The target is a GIY-YIG nuclease family protein from Chloroflexota.

Target sequence: MTAKGSYALVVRPERALEVQVGKLGLVQFPRGCYVYFGSALNGLDRRIQRHLQREKILRWHIDYLTSSAPVVEVWRIADGARWECVWARKAVEQAGVFVPARGFGSSDCRCHTHLVGLASRTRVNEFRRSLRKYGGAGGRGLDIRRTVL

Starting nanobody, numbered sequentially along the chain: EVQLVESGGGLVQPGGSLRLSCAASGFTFDDYPMSWVRQAPGKGLEWVATIFQDGDTKYYVDSVKGRFTISRDNAKKSLYLQMNSLRAEDTAVYYCARLKYFYIASSKVTDIDHRGQGTLVTVSS

Structure prediction before any mutation:
């Protein structure tokens, strides 16, 4: 049994991509920084390691993107909680956000998307820092670990 | 203090051309995809085109493809719409818009975060 938790994947295509994403169809990815949100009920680190592999059987929307552009950064928290929808909802409120395709990675929830695009690494860093806030003054911040690849 | 000011509208015959401009201020223009939306008399808002921060990635509603060109100048904080081969059905008030978010795989307007006062384009014989 391995840790359960939530993660985010940062993907940064060096140029615009056009990718067939399963049943979503042909999706445009302008040059920019993309953040994908997920949870793992059965092995957080194993799930993340699979996303880092370039060659794999394509199962989820994100697989089509990560096969075309590598993950450059991972955020993870191993607290057993499912933060992905909370993070996705916060992400769509960020300045300059755009959404490559409605329903990307969110077929099992009411979120607009679990993948957002942001204009710059600065915007991504600001967003990441905002996720660490958890409660009021006496509260503990979320222990979100960041790995730059 | 976000301000979007459109200009360049007017009366033109079918087949004619117009160039719309939008001056932006009060936000970091370079960080946002920017859009043109339009409203024909008695109708709802229709999305027309979006250009991304890179100035190269562009999307258009099908009815204007090949006739309209969106562009931007990030140094001047300006958005443009070159409209060629105009048709009567292009008659509308055109708005420069910053959308709350934009779904790239869809040509639908979701929410307008900010827009200008609009500029009227009339295409009539």
């Amino acid at each position: 049994m391995t840790a359960k938790g939530s993660y985010a994947l940062v993907v940064r295509p060096e140029r615009a991509l056009e990718v067939q994403v399963g049943k979503l169809g042909l999706v445009q990815f302008p040059r920019g920084c993309y953040v994908y949100f997920g949870s793992a009920l059965n092995g957080l680190d194993r799930r993340i390691q699979r996303h880092l592999q370039r060659e794999k059987i394509l199962r989820w929307h994100i697989d089509y993107l990560t096969s075309s552009a590598p993950v450059v950064e991972v955020w993870r928290i191993a607290d057993g909680a499912r933060w992905e929808c909370v993070w996705a909802r916060k992400a769509v409120e960020q300045a300059g956000v755009f959404v490559p395709a409605r329903g990307f990675g969110s077929s099992d929830c009411r979120c607009h998307t679990h993948l957002v695009g942001l204009a710059s690494r600065t915007r991504v860093n600001e967003f990441r820092r905002s996720l660490r806030k958890y409660g009021g003054a006496g509260g503990r911040g979320l222990d979100i670990r960041r790995t730059v690849l | 203090e976000v301000q979007l000011v459109e200009s360049g509208g007017g009366l033109v015959q079918p087949g004619g051309s117009l160039r719309l401009s939008c001056a932006a201020s009060g936000f970091t223009f370079d960080d946002y995809p920017m859009s043109w939306v339009r409203q024909a008399p008695g109708k709802g808002l229709e999305w027309v085109a979006t250009i991304f921060q890179d100035g190269d990635t562009k999307y258009y509603v099908d009815s204007v493809k090949g006739r309209f060109t969106i562009s931007r100048d990030n140094a001047k904080k300006s958005l443009y719409l070159q409209m060629n081969s105009l048709r009567a059905e292009d008659t509308a008030v055109y708005y420069c818009a910053r959308l709350k978010y934009f779904y790239i795989a869809s040509s639908k307007v979701t929410d307008i975060d900010h827009r200008g006062q609009g500029t009227l384009v009339t295409v009539s014989s």

All structures and binding outcomes here are computed predictions, not experimental measurements.

## Mutant 1: F52W and Y101T

The binder edits modeled here are F52W in CDR2 and Y101T in CDR3, and together they appear to impair binding. In the starting design, F52 rests against target P30 and F98, while Y101 contacts target V97, V99 and H112 and hydrogen-bonds to that histidine. The mutant cannot be placed reliably on the target, so its contacts are unknown and neither edit can be singled out. The start remains the working design.

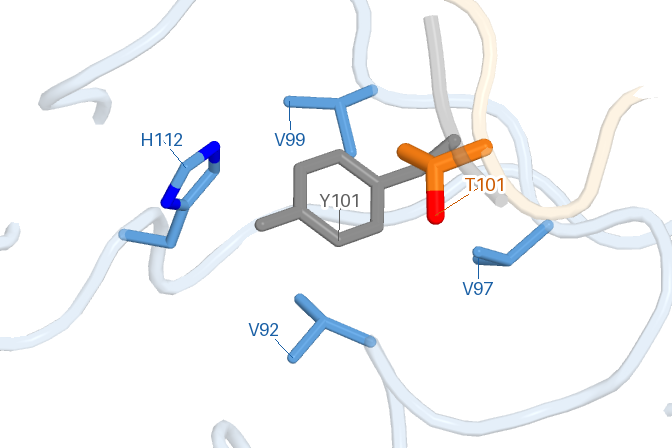
Y101T beside target V92, V97, V99 and H112, with the old side chain gray, the new one orange and target residues blue. Throughout, dashed lines are the polar contacts of just the one model drawn; the text goes by what most predictions agree on, which may be fewer bonds.

## Mutant 2: Y32F

The Y32F mutant is predicted to be neither a better nor a worse binder than the working design. Either ring at this CDR1 position lies against target A95 and G96, suggesting that the hydroxyl contributes little. Elsewhere, binder Y101 loses its packing against target H112 at no evident cost. The edit is not kept.

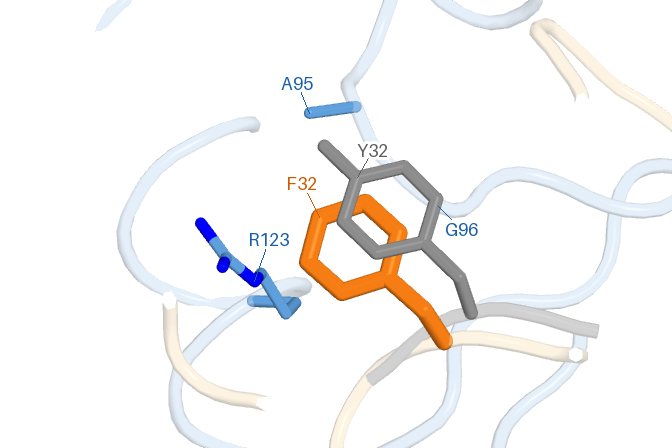
Y32F with target A95, G96 and R123.

## Mutant 3: T57V

In the T57V mutant, the computed interaction with the target is greatly weakened. T57, in CDR2, touches target P30, and with valine there is no dependable model of the complex. The two side chains are nearly the same size, so the likely cause is the exchange of a hydroxyl for a methyl, although no hydrogen bond from T57 to the target is seen. T57 stays.

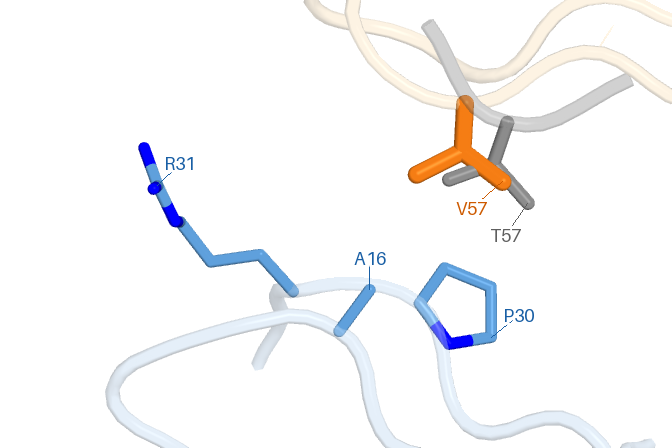
T57V with target A16, P30 and R31.

## Mutant 4: F52Y

The F52Y mutant shows poorer predicted binding. F52 meets a nonpolar patch formed by target P30 and F98, and tyrosine adds a hydroxyl that may be hard to accommodate there. That remains an inference, because the mutant's position on the target is uncertain. The edit is dropped.

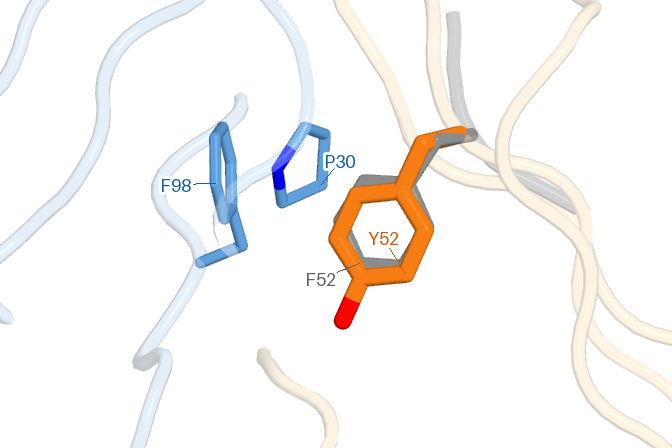
F52Y with target P30 and F98.

## Mutant 5: D31L and T57F

The mutant with D31L and T57F is expected to bind less tightly than the working design. Leucine cannot form the salt bridge that D31, in CDR1, makes with target R123, and phenylalanine replaces a small polar side chain next to target P30 with a bulky ring. Either could matter, and no trustworthy complex emerges to help explain the loss. Neither edit is kept.

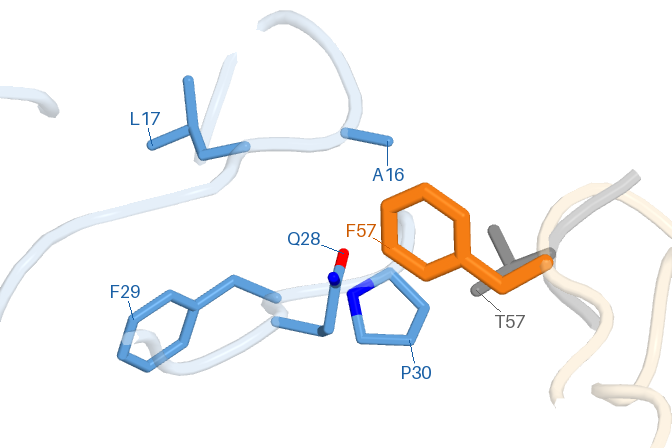
T57F with target A16, L17, Q28, F29 and P30.

## Mutant 6: P33F

The edit modeled here is P33F, in CDR1, and it appears to enhance binding greatly. Proline reaches only target G96, whereas phenylalanine extends across G96, V97 and F98. Binder L99 gains a backbone hydrogen bond with target G96, and binder Y32 now touches target R123. Binder D31 trades its salt bridge with R123 for a hydrogen bond to target S120, while binder Y59 and Y101 lose packing against target Q28 and H112, respectively. Covering more nonpolar surface plausibly outweighs those losses. P33F enters the working design.

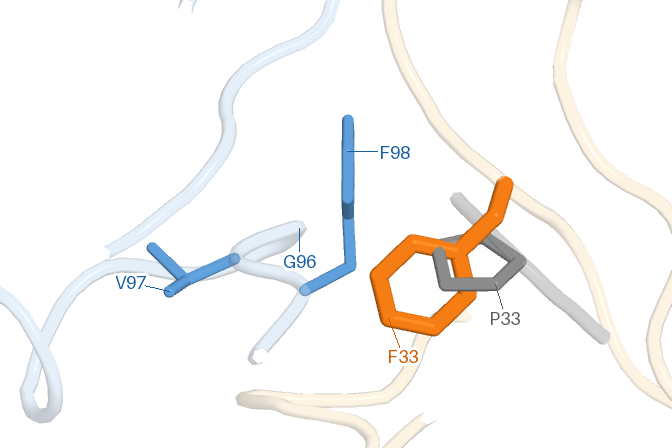
P33F with target G96, V97 and F98.

## Mutant 7: K100L and I104Y

With K100L and I104Y, both in CDR3, the modeled mutant looks like a far worse binder than the working design. The backbone of K100 hydrogen-bonds with target G96 and V97; L100 instead bonds with and leans against target V99. I104 nestles among target P30, F98, V99 and P100, with a backbone bond to V99, but Y104 touches only target Q28. The binder shifts as a whole, and its F33 loses target G96. Tyrosine may be too large for the isoleucine site, though the two effects are not separated. Both edits are dropped.

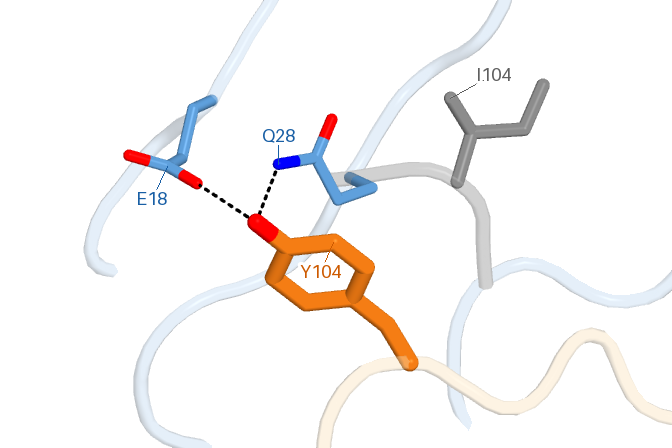
I104Y with target E18 and Q28, the old binder laid onto the new pose.

## Mutant 8: Q53K

In the Q53K mutant, the predicted interaction is much weaker. Q53, in CDR2, sits against target A119, and the lysine version has no well-defined placement. Target R31 is nearby, so an added positive charge may be unwelcome, but there are no mutant contacts to confirm this. Q53 stays.

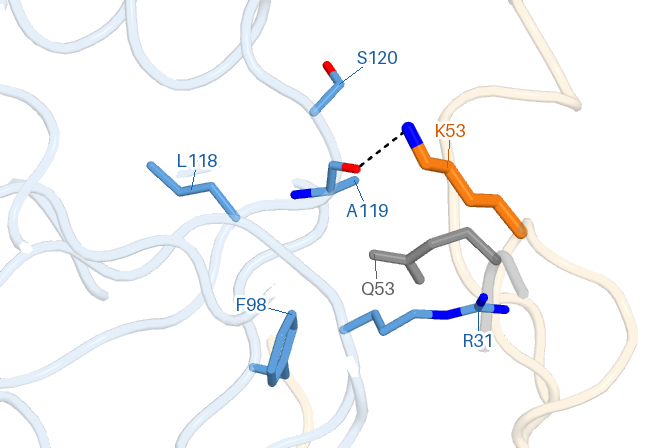
Q53K with target R31, F98, L118, A119 and S120.

## Mutant 9: F33W

The F33W mutant shows far poorer computed binding. F33 spans target G96, V97 and F98, while tryptophan yields no reliable bound structure. Being aromatic is evidently not enough, and the larger double ring may not fit so close to the target backbone. The working design keeps F33.

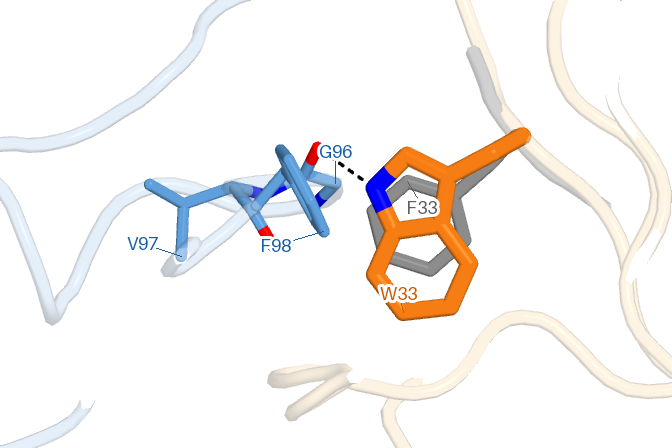
F33W with target G96, V97 and F98.

## Mutant 10: F33L

The F33L mutant is expected to bind less tightly than the working design. Leucine retains target G96 but no longer reaches V97 or F98. Its CDR1 neighbors loosen too: D31 loses target S120 and R123, and Y32 loses target G96. A new contact between binder F102 and target F98 does not compensate. The position seems to need the reach and flat face of a phenyl ring, and the edit is dropped.

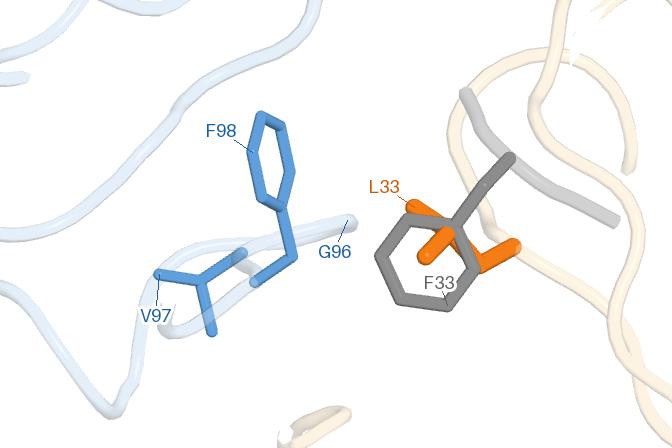
F33L with target G96, V97 and F98.

## Mutant 11: F102W

Here F102W is modeled, and it appears to enhance binding. This CDR3 residue makes the same backbone hydrogen bonds with target V97 and V99 before and after. Elsewhere, binder Q53 gains a hydrogen bond to the backbone of target R31, and binder A105 loses its backbone bond with target P100. The larger ring makes no new target contact, so the contacts do not clearly explain the gain. F102W joins P33F in the working design.

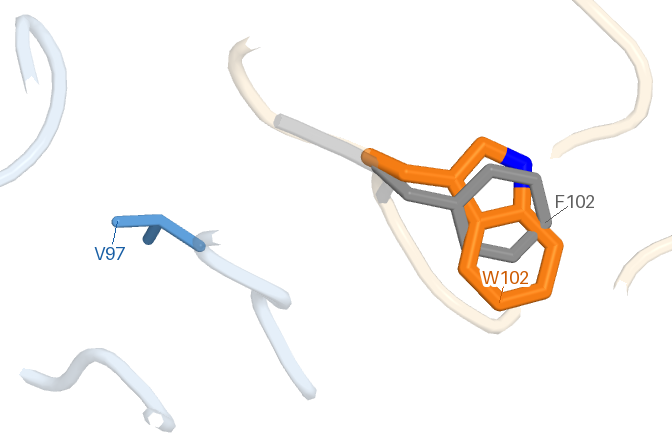
F102W with target V97.

## Mutant 12: D31T and R98W

The mutant with D31T and R98W looks, in prediction, like a much worse binder than the working design. T31 still touches target R123 but lacks the aspartate's negative charge and its hydrogen bond to target S120. In CDR3, R98 only grazes target A95, and W98 makes fuller contact with it. Meanwhile binder Q53 loses its bond to target R31, and binder I104 its packing against target V99. The added contact apparently cannot offset these losses, which cannot be assigned to either edit alone. Neither is kept.

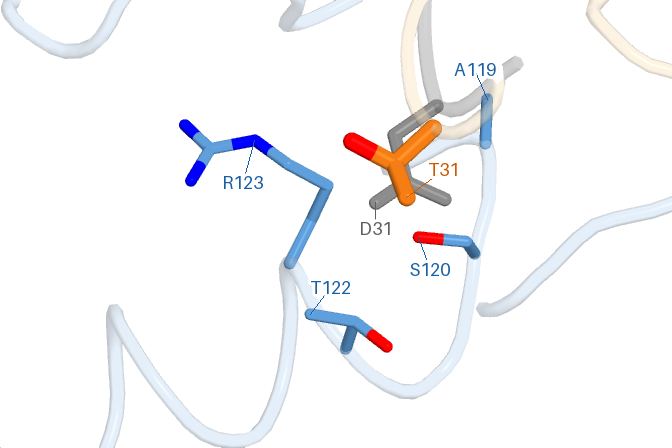
D31T with target A119, S120, T122 and R123.

## Mutant 13: F52M

In the F52M mutant, the computed interaction is preserved. Methionine covers target P30 and F98 as phenylalanine does. Set beside the loss with tyrosine, this suggests that the site needs a nonpolar side chain of moderate size, with or without a ring. The working design keeps F52.

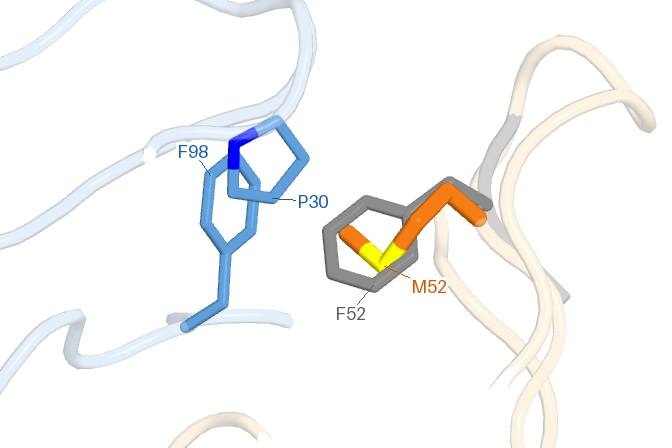
F52M with target P30 and F98.

## Mutant 14: K100R

The K100R mutant shows essentially unchanged predicted binding. Arginine keeps the backbone bonds with target G96 and V97 and also reaches target E93, hydrogen-bonding to its backbone. At target R31, a salt bridge from binder D54 appears and the bond from binder Q53 disappears. The extra contacts bring no clear benefit, perhaps because this position works mainly through its backbone. K100 stays.

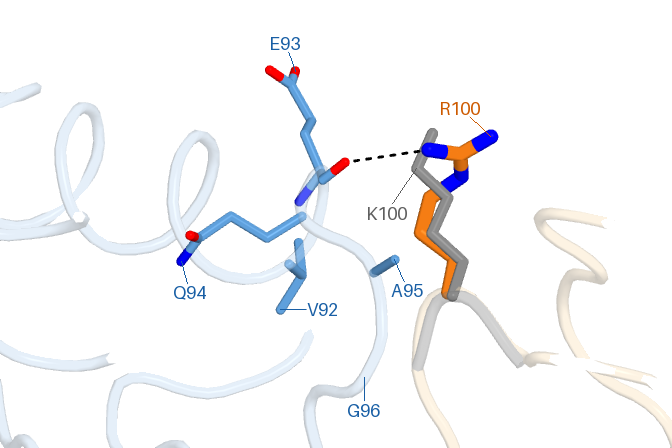
K100R with target V92, E93, Q94, A95 and G96.

## Mutant 15: T57S and Y101V

The mutant with T57S and Y101V is expected to bind more tightly than the working design. Where T57 rests on target P30, serine only brushes target A16 and P30, while retaining a hydroxyl. V101 keeps the tyrosine's contacts with target V92 and V97 but gives up V99. Binder D54 gains a salt bridge with target R31 and binder Y59 meets target P30, although binder I104 loses target F98. Smaller side chains may let the loops settle more favorably, but neither edit can take the credit alone. Both are carried forward.

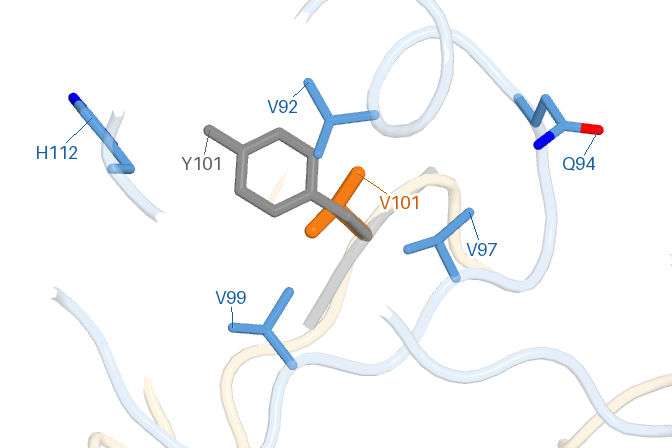
Y101V with target V92, Q94, V97, V99 and H112.

## Mutant 16: F33P and I112E

The edits modeled here are F33P and I112E, and they appear to impair binding severely. Proline again touches only target G96, giving up V97 and F98. Binder D31 exchanges its hydrogen bonds with target S120 and R123 for the earlier salt bridge, and binder Y32 loses R123. Position 112, in CDR3, has no consistent target contact with either side chain. The earlier single edits at position 33 make F33P the likelier cause, though an indirect effect of I112E is possible. Both are dropped.

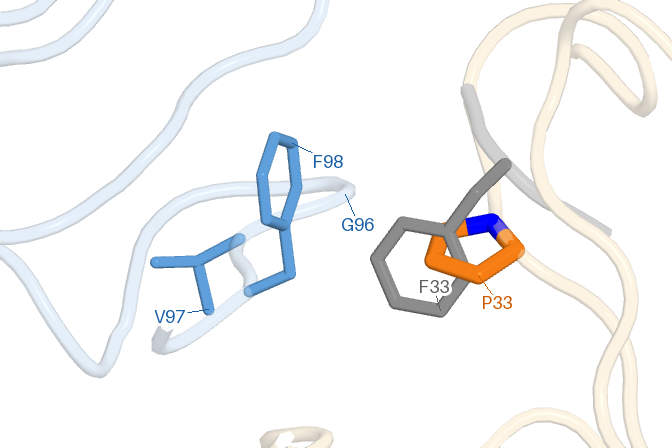
F33P with target G96, V97 and F98.

## Mutant 17: Y32R and I104L

With Y32R and I104L, the modeled mutant looks like a far worse binder than the working design. Y32 lies against target A95, G96 and R123; arginine keeps only A95 and brings its positive charge close to that of R123. L104 retains target P30, P100 and the backbone bond with V99, but its side chain meets target F98 in place of V99. Binder D31, Q53 and L99 lose hydrogen bonds to target R123, R31 and G96, respectively. Charge repulsion is a plausible cause, although leucine may contribute. Neither edit is kept.

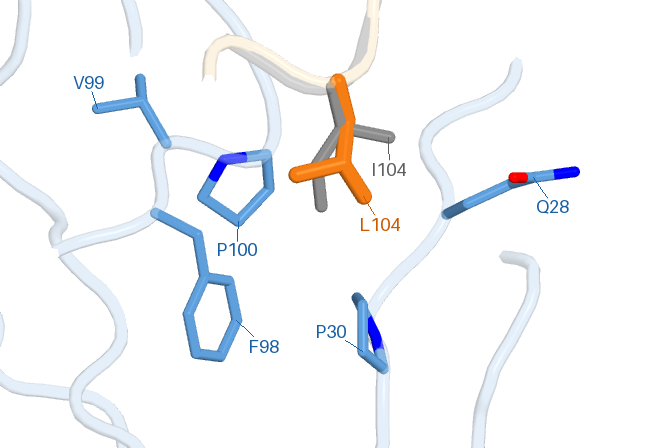
I104L with target Q28, P30, F98, V99 and P100.

## Final design

The best design overall carries P33F, T57S, Y101V and F102W. It is predicted to bind far better than the start, with a confidently modeled interface.

Final sequence: EVQLVESGGGLVQPGGSLRLSCAASGFTFDDYFMSWVRQAPGKGLEWVATIFQDGDSKYYVDSVKGRFTISRDNAKKSLYLQMNSLRAEDTAVYYCARLKVWYIASSKVTDIDHRGQGTLVTVSS

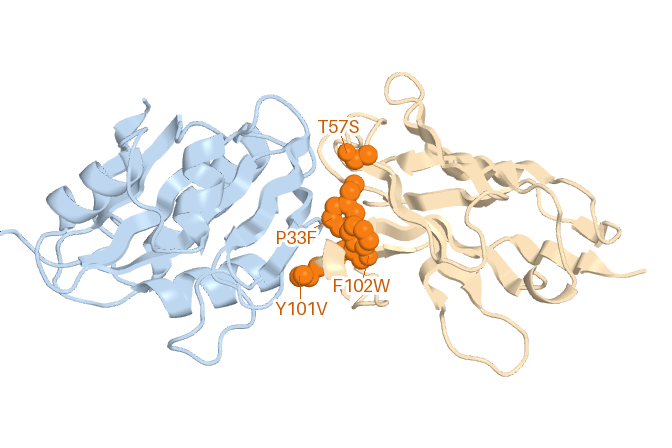
The whole final complex, with the target pale blue, the binder pale orange and the side chains that differ from the start as orange spheres.

## What this target wants

The predictions favor a binder whose CDR3 backbone, at positions 99, 100, 102 and 104, hydrogen-bonds along target G96, V97 and V99, with well-fitted nonpolar side chains around it. The clearest preference is phenylalanine at binder position 33, where proline and leucine cover too little and tryptophan seems too large. Position 52 accepts phenylalanine or methionine against target P30 and F98, but disfavors tyrosine. Tryptophan is preferred to phenylalanine at 102, for unclear reasons. Valine at 101 and isoleucine at 104 suit the nonpolar surface, though both positions are changed only in paired edits. Binder Y103, never varied, contacts target V99, R102 and H112.

Around this core, the predictions favor keeping binder D31 and Y32 near target R123, and binder Q53 and D54 near target R31. Position 57 seems to want a small side chain with a hydroxyl. They argue against positive charge near those target arginines, purely hydrophobic residues at 57, and CDR3 edits that pull the loop out of its backbone pairing with the target.